The target, an alphaproteobacterial mRNA interferase toxin of the RelE/StbE family (type II toxin-antitoxin system), or possibly one domain of it: MRLVWTAPALRDLRSAQVWIAADRPKAAATQVVRILESATGLVAFPDQGRVGRRPGTREMVVPRTPFVIAYRVSEDRIEVLRVMHGAQRWPDGL

The starting antibody Fv: VH: QVQLQESGPGLVKPSETLSLTCTVSGGSISDHSWSWVRQPPGKGLEWIGYIEDSGLTLYNPSLKSRLTISVDMSKSQFSLTLSSATAADTAVYYCARLSFAGLSYSMDYWGQGTLVTVSS VL: DIVMTQSPLSLPVTPGEPASISCRSSQSLKNIFGNNALAWYLQKPGQSPQLLIYLASNRFSGVPDRFSGSGSGTDFTLKISRVEAEDVGVYYCMQDTLLTMTFGQGTRLEIK

In silico complex, binder last:
């Protein structure tokens, strides 16, 4: 099972790092690493996230961060669709 | 194809606010991130800052205290203001579109540039 | 604060011959995905900069294949296999490590 990052998810990750750095410059790299580690863990445990707000998706809270990973499990891969702030509404389109 | 055009006053007095607008045509302003870069006459390029499609901004630390970048989606424009202008702010100002790949930005389309002179 | 140092600063070249420009960073440009966050730009006389290379080695759309980028970490090279008159201008490397963007000081390529 392979982990794949969609283009929107990569942009979300960049924006999360910029947002964290504005408040806590020293913490920015650490929280991005937590997001990446949580996403990597989906390869071993694809069903650990809750059923997502959109059909066919799942969502996982990244521990010790305000971020949620939205993802989809397919036959041969896990697609990270978005990285969202926990209070953020699901964006239009994926 | 996307086109960018800078506009604003070519002459700014010291201590006043330098203000520029970039008009985006041939593409959607809401789908990309946008940057400002400047070049003092005869010198190299200096990154000023950018605004992401989310509205988040990141500024060059040397300019951050005087700098604002904003977007007006209804006019397909993004803007730069730099308060308390000095002669050191005399430069050609470029706007550029950011392209994102591999967790990195690059500037794939640039405006023509506009010279702003800060002089009494 | 990542410092980008280019060499040479001035590069006179005979048309048809190769050219090589070096860019060195004060810190590794390899990001957390393992990509080198380095781009090359050309500013032709009287024009705006234009993107040549992104992620150290990828040619931007429409850039001739005589341009190539290489390197990793802190040391990067732009090569022109056969210089043409239209290649005259100032070449800049730029880093993007997610918090700041920094340009090198530029390399002026001139025809002898």
């Amino acid at each position: 099972m392979r982990l794949v990052w969609t283009a929107p998810a990569l942009r979300d990750l960049r924006s999360a790092q910029v947002w964290i750095a504005a408040d806590r410059p020293k913490a920015a790299a650490t929280q991005v690493v937590r997001i990446l580690e949580s996403a990597t863990g989906l390869v071993a445990f694809p069903d650990q996230g809750r059923v997502g707000r959109r059909p066919g998706t799942r969502e996982m809270v990244v521990p010790r961060t305000p971020f949620v990973i939205a993802y989809r499990v397919s036959e041969d891969r896990i697609e990270v669709l978005r990285v969202m702030h926990g209070a953020q509404r699901w964006p239009d389109g994926l | 194809q996307v086109q960018l055009q800078e506009s604003g006053p070519g002459l700014v007095k010291p201590s006043e606010t330098l203000s520029l607008t970039c008009t985006v045509s041939g593409g959607s302003i809401s789908d990309h991130s946008w940057s400002w870069v400047r070049q003092p006459p005869g010198k190299g390029l200096e990154w000023i800052g950018y605004i992401e499609d989310s509205g988040l901004t990141l500024y060059n630390p040397s300019l951050k205290s005087r700098l604002t970048i904003s977007v007006d989606m209804s006019k397909s424009q993004f803007s730069l203001t730099l308060s308390s202008a000095t002669a050191a702010d005399t430069a050609v100002y470029y706007c550029a579109r950011l392209s994102f790949a591999g967790l990195s930005y690059s500037m794939d389309y640039w405006g023509q540039g506009t010279l702003v002179t800060v002089s009494s | 604060d990542i410092v980008m140092t280019q060499s040479p600063l001035s590069l006179p070249v005979t048309p048809g011959e190769p050219a090589s420009i070096s860019c060195r960073s004060s810190q590794s440009l390899k990001n957390i995905f393992g990509n080198n966050a380095l781009a090359w730009y050309l500013q032709k006389p009287g024009q705006s900069p234009q993107l040549l290379i992104y992620l150290a080695s990828n040619r931007f759309s429409g850039v001739p294949d005589r341009f190539s980028g290489s390197g990793s970490g802190t040391d990067f090279t732009l090569k022109i296999s056969r210089v043409e008159a239209e290649d005259v201008g100032v070449y800049y490397c730029m880093q993007d490590t997610l918090l700041t963007m920094t340009f090198g000081q530029g390399t002026r390529l001139e025809i002898k």

The site was mostly helical. Along one stretch, the target presented charged and polar side chains (Arg11, Arg14, Ser15, Gln17) among hydrophobic ones (Leu10, Leu13, Val18, Trp19). Val32 and Leu36, also helical, and Trp5, on a strand, extended the greasy surface. Antibody residues here carry a VH or VL label and are numbered sequentially along each chain, not by an antibody scheme; unlabelled residues belong to the target. Every structure and binding outcome below came from prediction, and none was measured.

In the starting model, the antibody converged on Arg14, which made a salt bridge with VL Asp96 and a hydrogen bond with VH Tyr50 while lying against VH Phe100 and VH Tyr105. VH Glu52 hydrogen-bonded to Ser15, and VH Asp53 paired with Arg11. CDR-L1 covered the hydrophobic patch around Leu36. This Fv served as the first lead.

The first design carried VL T97S, in CDR-L3, where the threonine had no steady contact with the target. Predicted binding was essentially unchanged, and the mutation was set aside. The serine only grazed Arg14, so the missing methyl group probably had little to do at the interface.

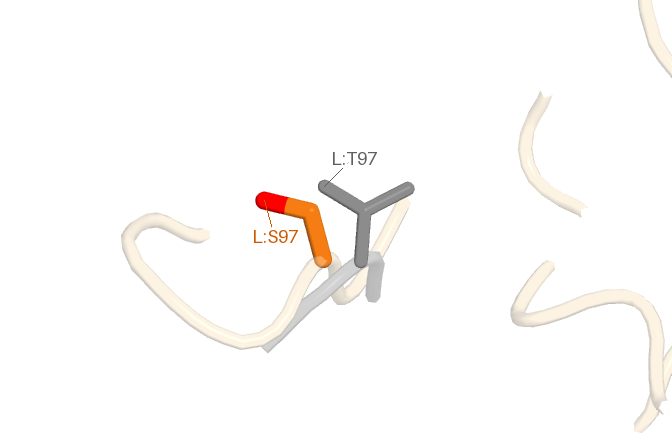
VL T97S, with no target residue near enough to draw; in these close-ups the old side chain is gray, the new one orange and any target residues blue. Only one of the repeated predictions is pictured each time, with dashes for its possible hydrogen bonds; the discussion ignores those that don't recur across predictions.

Next door, VL L98P replaced a leucine that rested against Gln17. This design ranked level with the current lead and was not kept. Proline maintained the Gln17 contact, although VH Leu103 lost touch with Leu13. In this setting, a small, rigid ring apparently served about as well as the longer side chain.

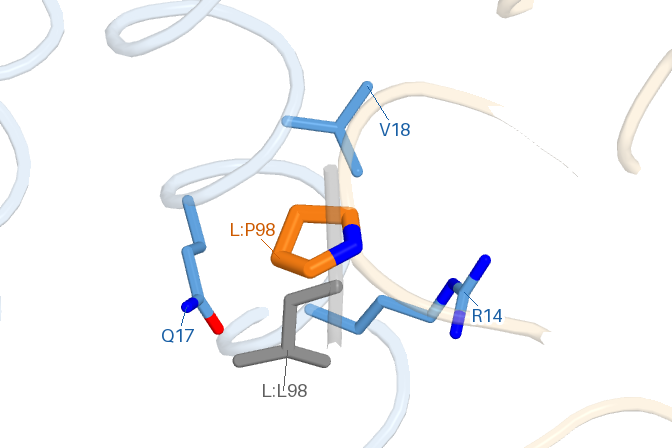
VL L98P, shown with target Arg14, Gln17 and Val18.

In CDR-H3, VH S104W put a large indole in place of a serine that just brushed Arg14. The change was predicted to neither stabilize nor destabilize the complex, and the serine stayed. For all its size, tryptophan did no more than brush the same arginine, while VL Ile32 lost Val32 and VL Phe33 lost Leu36. The added bulk seemed to find no useful surface to cover.

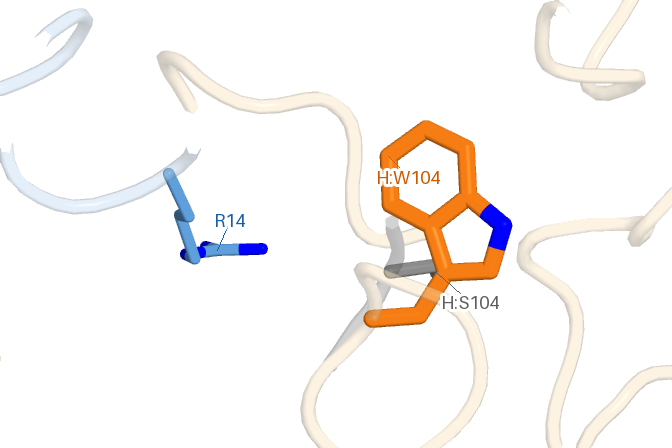
VH S104W, shown with target Arg14.

VH S99Y, in the same loop, changed a serine with no lasting hold on the target. The design ranked better and became the current lead. The tyrosine made no steady target contact either, so the contacts did not explain the gain. It may have supported the conformation of CDR-H3, where its neighbour VH Phe100 lay against Leu10, Arg11 and Arg14.

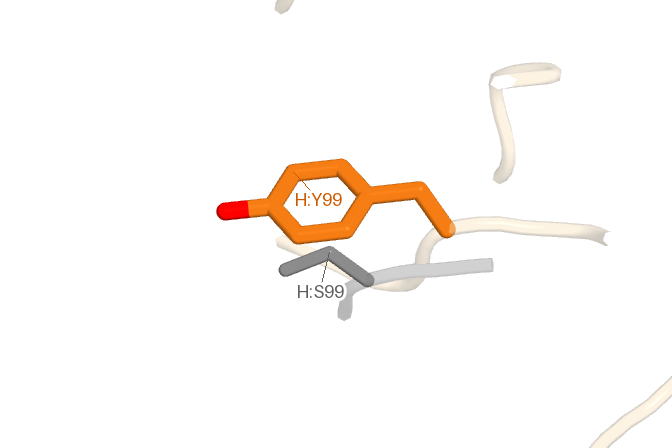
VH S99Y, with no target residue close enough to be drawn.

On that background, VL L99T exchanged a CDR-L3 leucine that sat against Val18. It was predicted to diminish binding, and the leucine was retained. Threonine kept no steady contact with the target. Being both shorter and more polar, it was probably a poorer partner for the valine's methyl groups, though this design could not distinguish length from polarity.

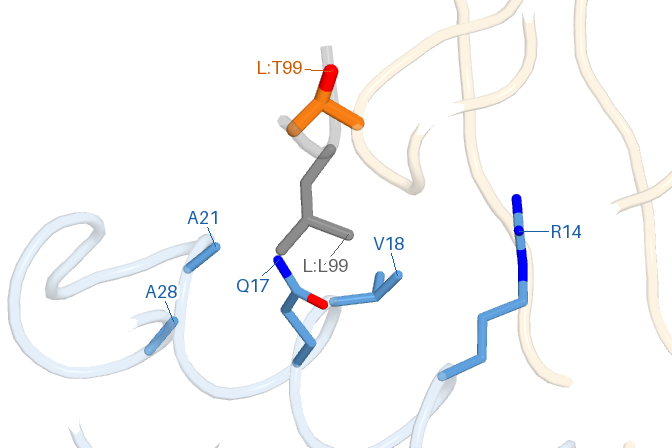
VL L99T, shown with target Arg14, Gln17, Val18, Ala21 and Ala28.

The next mutation, VL I32L, altered the CDR-L1 isoleucine that leaned on Val32 and Leu36. It was predicted to stabilize the complex, and this design took over as the current lead. The leucine touched Ala29 and Val32 rather than Val32 and Leu36, and VL Phe33 gave up Leu13. Since the two isomers differ only in where they branch, the benefit likely came from a better fit of shape to this hydrophobic surface.

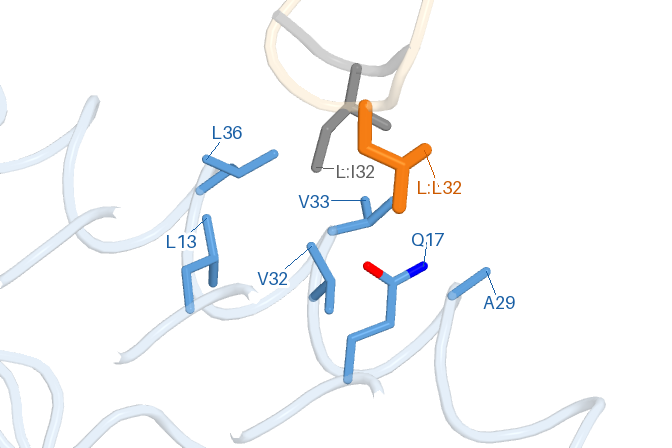
VL I32L, shown with target Leu13, Gln17, Ala29, Val32, Val33 and Leu36.

VL L98P was then tried in the current lead, where VL Leu98 no longer made any steady target contact. The design ranked worse and was dropped. Proline reached Gln17, but VH Leu56 came away from Trp19. A mutation that had been neutral thus carried a cost in a different background, perhaps because proline's constrained backbone suited the adjusted pose less well.

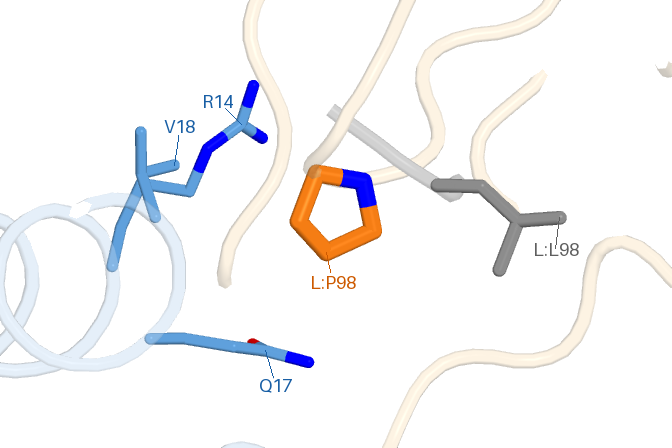
VL L98P, with the old binder laid onto the new pose and target Arg14, Gln17 and Val18 drawn.

The following design combined VH S33K with VL F33D. The CDR-H1 serine had no steady target contact, whereas the CDR-L1 phenylalanine lay against Trp5 and Leu10. Together the mutations were predicted to destabilize the complex severely, and neither was kept. No reliable pose emerged from which to read new contacts. Putting a carboxylate against a hydrophobic patch was a plausible cause, but the lysine also brought a positive charge toward an arginine-bearing site, and their effects could not be separated.

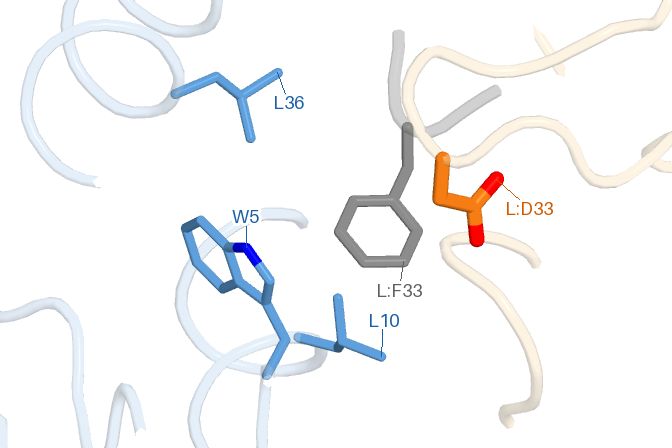
VL F33D, shown with target Trp5, Leu10 and Leu36.

VL L99T came up again, now in a lead whose VL Leu99 lay along Arg14 and Gln17. The design ranked far worse and was discarded. The antibody could not be placed on the target with confidence. Because this was a single mutation, it suggested that the pose depended on nonpolar packing at this position, which can involve the aliphatic stems of arginine and glutamine.

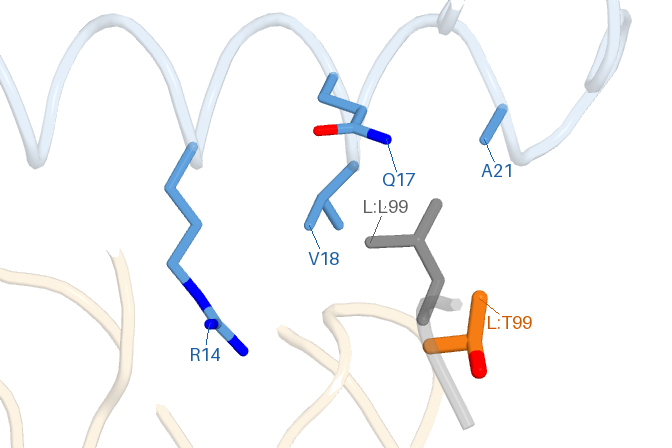
VL L99T, shown with target Arg14, Gln17, Val18 and Ala21.

Another pair, VH F100Y and VL F33L, changed two phenylalanines at once. The VH ring touched Leu10, Arg11 and Arg14, and the VL ring touched Trp5 and Leu10. Predicted binding diminished sharply, so the current lead stood. The model gave no trustworthy arrangement of the complex. Tyrosine may have pushed a hydroxyl into a snug space, or leucine may have failed to replace a flat aromatic face; either or both could have been responsible.

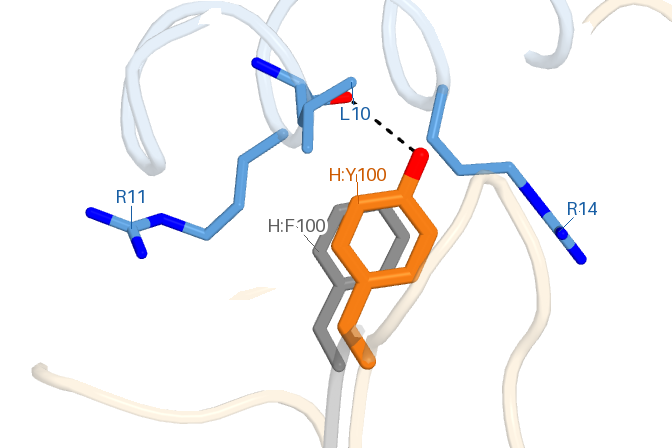
VH F100Y, shown with target Leu10, Arg11 and Arg14.

In CDR-H1, VH D31S removed the charge of an aspartate that had no persistent contact with the target. This was predicted to boost binding, and the design became the current lead. The serine also stayed clear of the target, leaving the result unexplained by contacts. An indirect effect on the loop was one possibility.

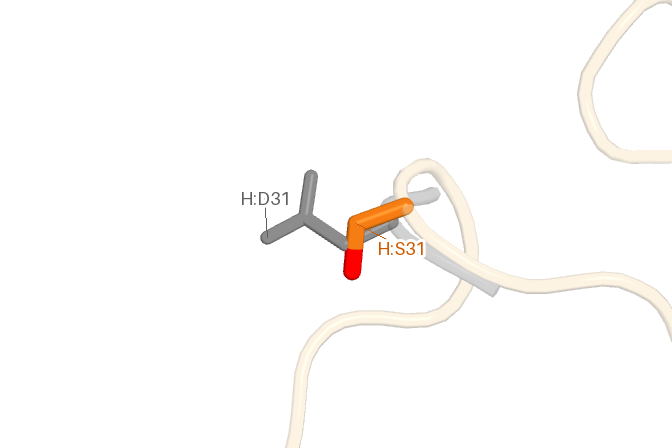
VH D31S, with no target residue within drawing distance.

VH L56V shortened the CDR-H2 leucine that spanned Ser15, Val18 and Trp19. The resulting design ranked worse and went no further. Valine held on to Val18 alone. VH Glu52 gained packing against Ser15 and VH Leu58 against Val18, but this apparently did not compensate. Leucine's extra reach, particularly to the Trp19 ring, was the likely difference.

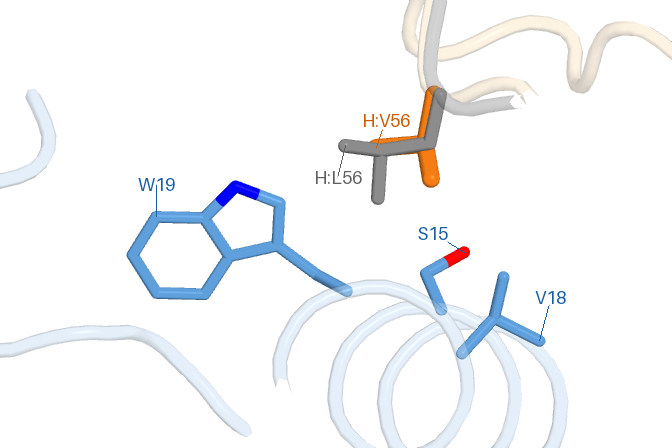
VH L56V, shown with target Ser15, Val18 and Trp19.

VL L98F and VL L99V were then introduced together in CDR-L3. In the current lead both leucines were only loosely engaged, VL Leu98 skimming Arg14 and Gln17, and VL Leu99 skimming Ala21. The pair was predicted to stabilize the complex, and both were carried forward in a new lead. VL Phe98 formed a backbone hydrogen bond with Arg14, VL Val99 nestled against Gln17, Val18 and Ala21, and VH Leu58 picked up Ala22. The loop seemed to sit more closely on the helix, although neither mutation could be credited alone.

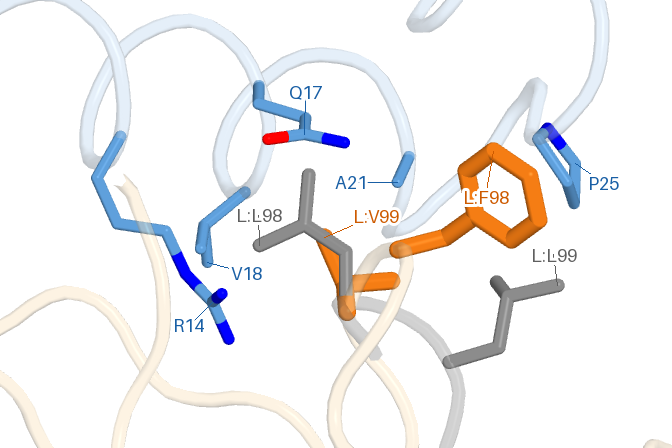
VL L98F and VL L99V, shown with target Arg14, Gln17, Val18, Ala21 and Pro25.

VH L58I changed the branching of the CDR-H2 leucine that now touched Ala22. The ranking hardly moved, and the current lead remained in place. Isoleucine contacted Val18 instead, while VH Leu56 gained Val18 and lost Ser15. This looked like an even trade of small packing contacts.

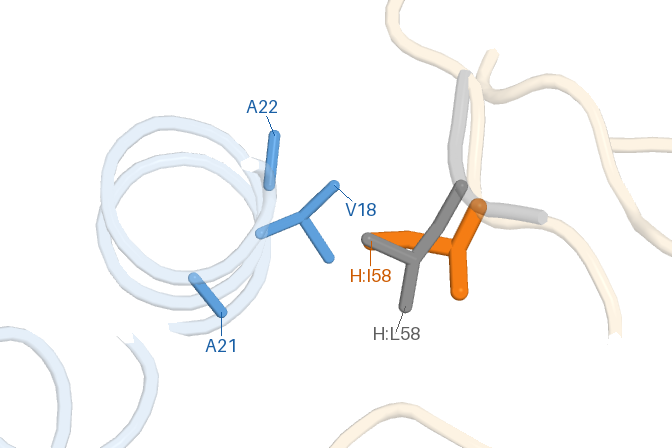
VH L58I, shown with target Val18, Ala21 and Ala22.

VL V99T swapped a methyl for a hydroxyl on the valine lying against Gln17, Val18 and Ala21. A large loss of binding was predicted, and the valine stayed. Threonine merely grazed Ala21. VH Tyr50 and VH Glu52 lost Val18, and VH Leu56 lost Trp19, although VH Leu56 gained Val18 and VL Phe98 gained Gln17. Valine and threonine are nearly identical in shape, so polarity was the likely problem: a hydroxyl is costly to bury without a hydrogen-bonding partner. That reading also fitted both L99T designs.

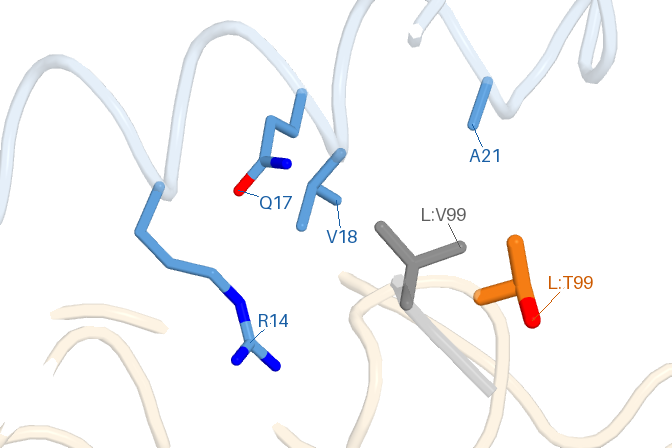
VL V99T, shown with target Arg14, Gln17, Val18 and Ala21.

The best design overall was therefore the lead carrying VH D31S, VH S99Y, VL I32L, VL L98F and VL L99V. It ranked far better than the starting Fv, and its interface was predicted with confidence.

Its sequence: VH: QVQLQESGPGLVKPSETLSLTCTVSGGSISSHSWSWVRQPPGKGLEWIGYIEDSGLTLYNPSLKSRLTISVDMSKSQFSLTLSSATAADTAVYYCARLYFAGLSYSMDYWGQGTLVTVSS VL: DIVMTQSPLSLPVTPGEPASISCRSSQSLKNLFGNNALAWYLQKPGQSPQLLIYLASNRFSGVPDRFSGSGSGTDFTLKISRVEAEDVGVYYCMQDTFVTMTFGQGTRLEIK

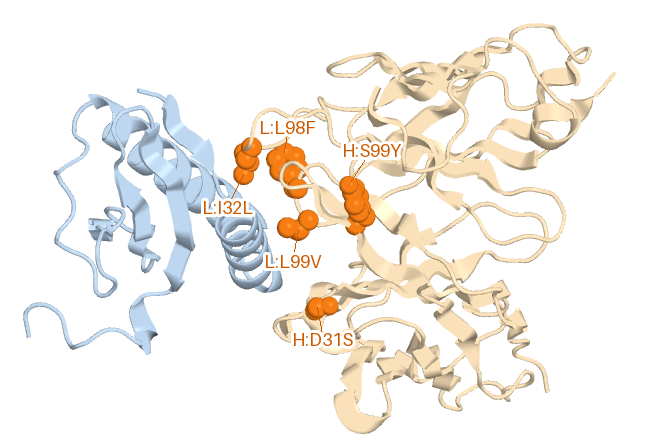
The whole final complex, with the target pale blue, the binder pale orange and the side chains that differ from the start as orange spheres.

Taken together, the predictions favored a binder that surrounded Arg14 and covered the hydrophobic surface on either side. In the final model, that arginine had a salt bridge from VL Asp96, a hydrogen bond from VH Tyr50, backbone hydrogen bonds with VH Leu103 and VL Phe98, and packing from VH Phe100 and VH Tyr105. VH Glu52 still bonded to Ser15, and the framework residue VH Lys64 reached the backbone of Ala22. Most of these residues were never varied, so their importance rested on the modelled contacts.

Around that centre, the predictions favored nonpolar side chains of the proper shape: valine at VL 99, alongside VL Phe98, to meet Gln17, Val18 and Ala21; leucine at VL 32 for Ala29 and Val32; and leucine at VH 56 to reach Trp19. VH 58 accepted leucine or isoleucine, while VH Tyr99 and VH Ser31 helped without steady target contact. The phenylalanines at VL 33 and VH 100 looked best left alone, though they were only changed in paired mutations. The changes to avoid were a shorter side chain at VH 56, proline at VL 98, which was neutral at best, and above all the polar threonine at VL 99, which was predicted to weaken binding in every background tried.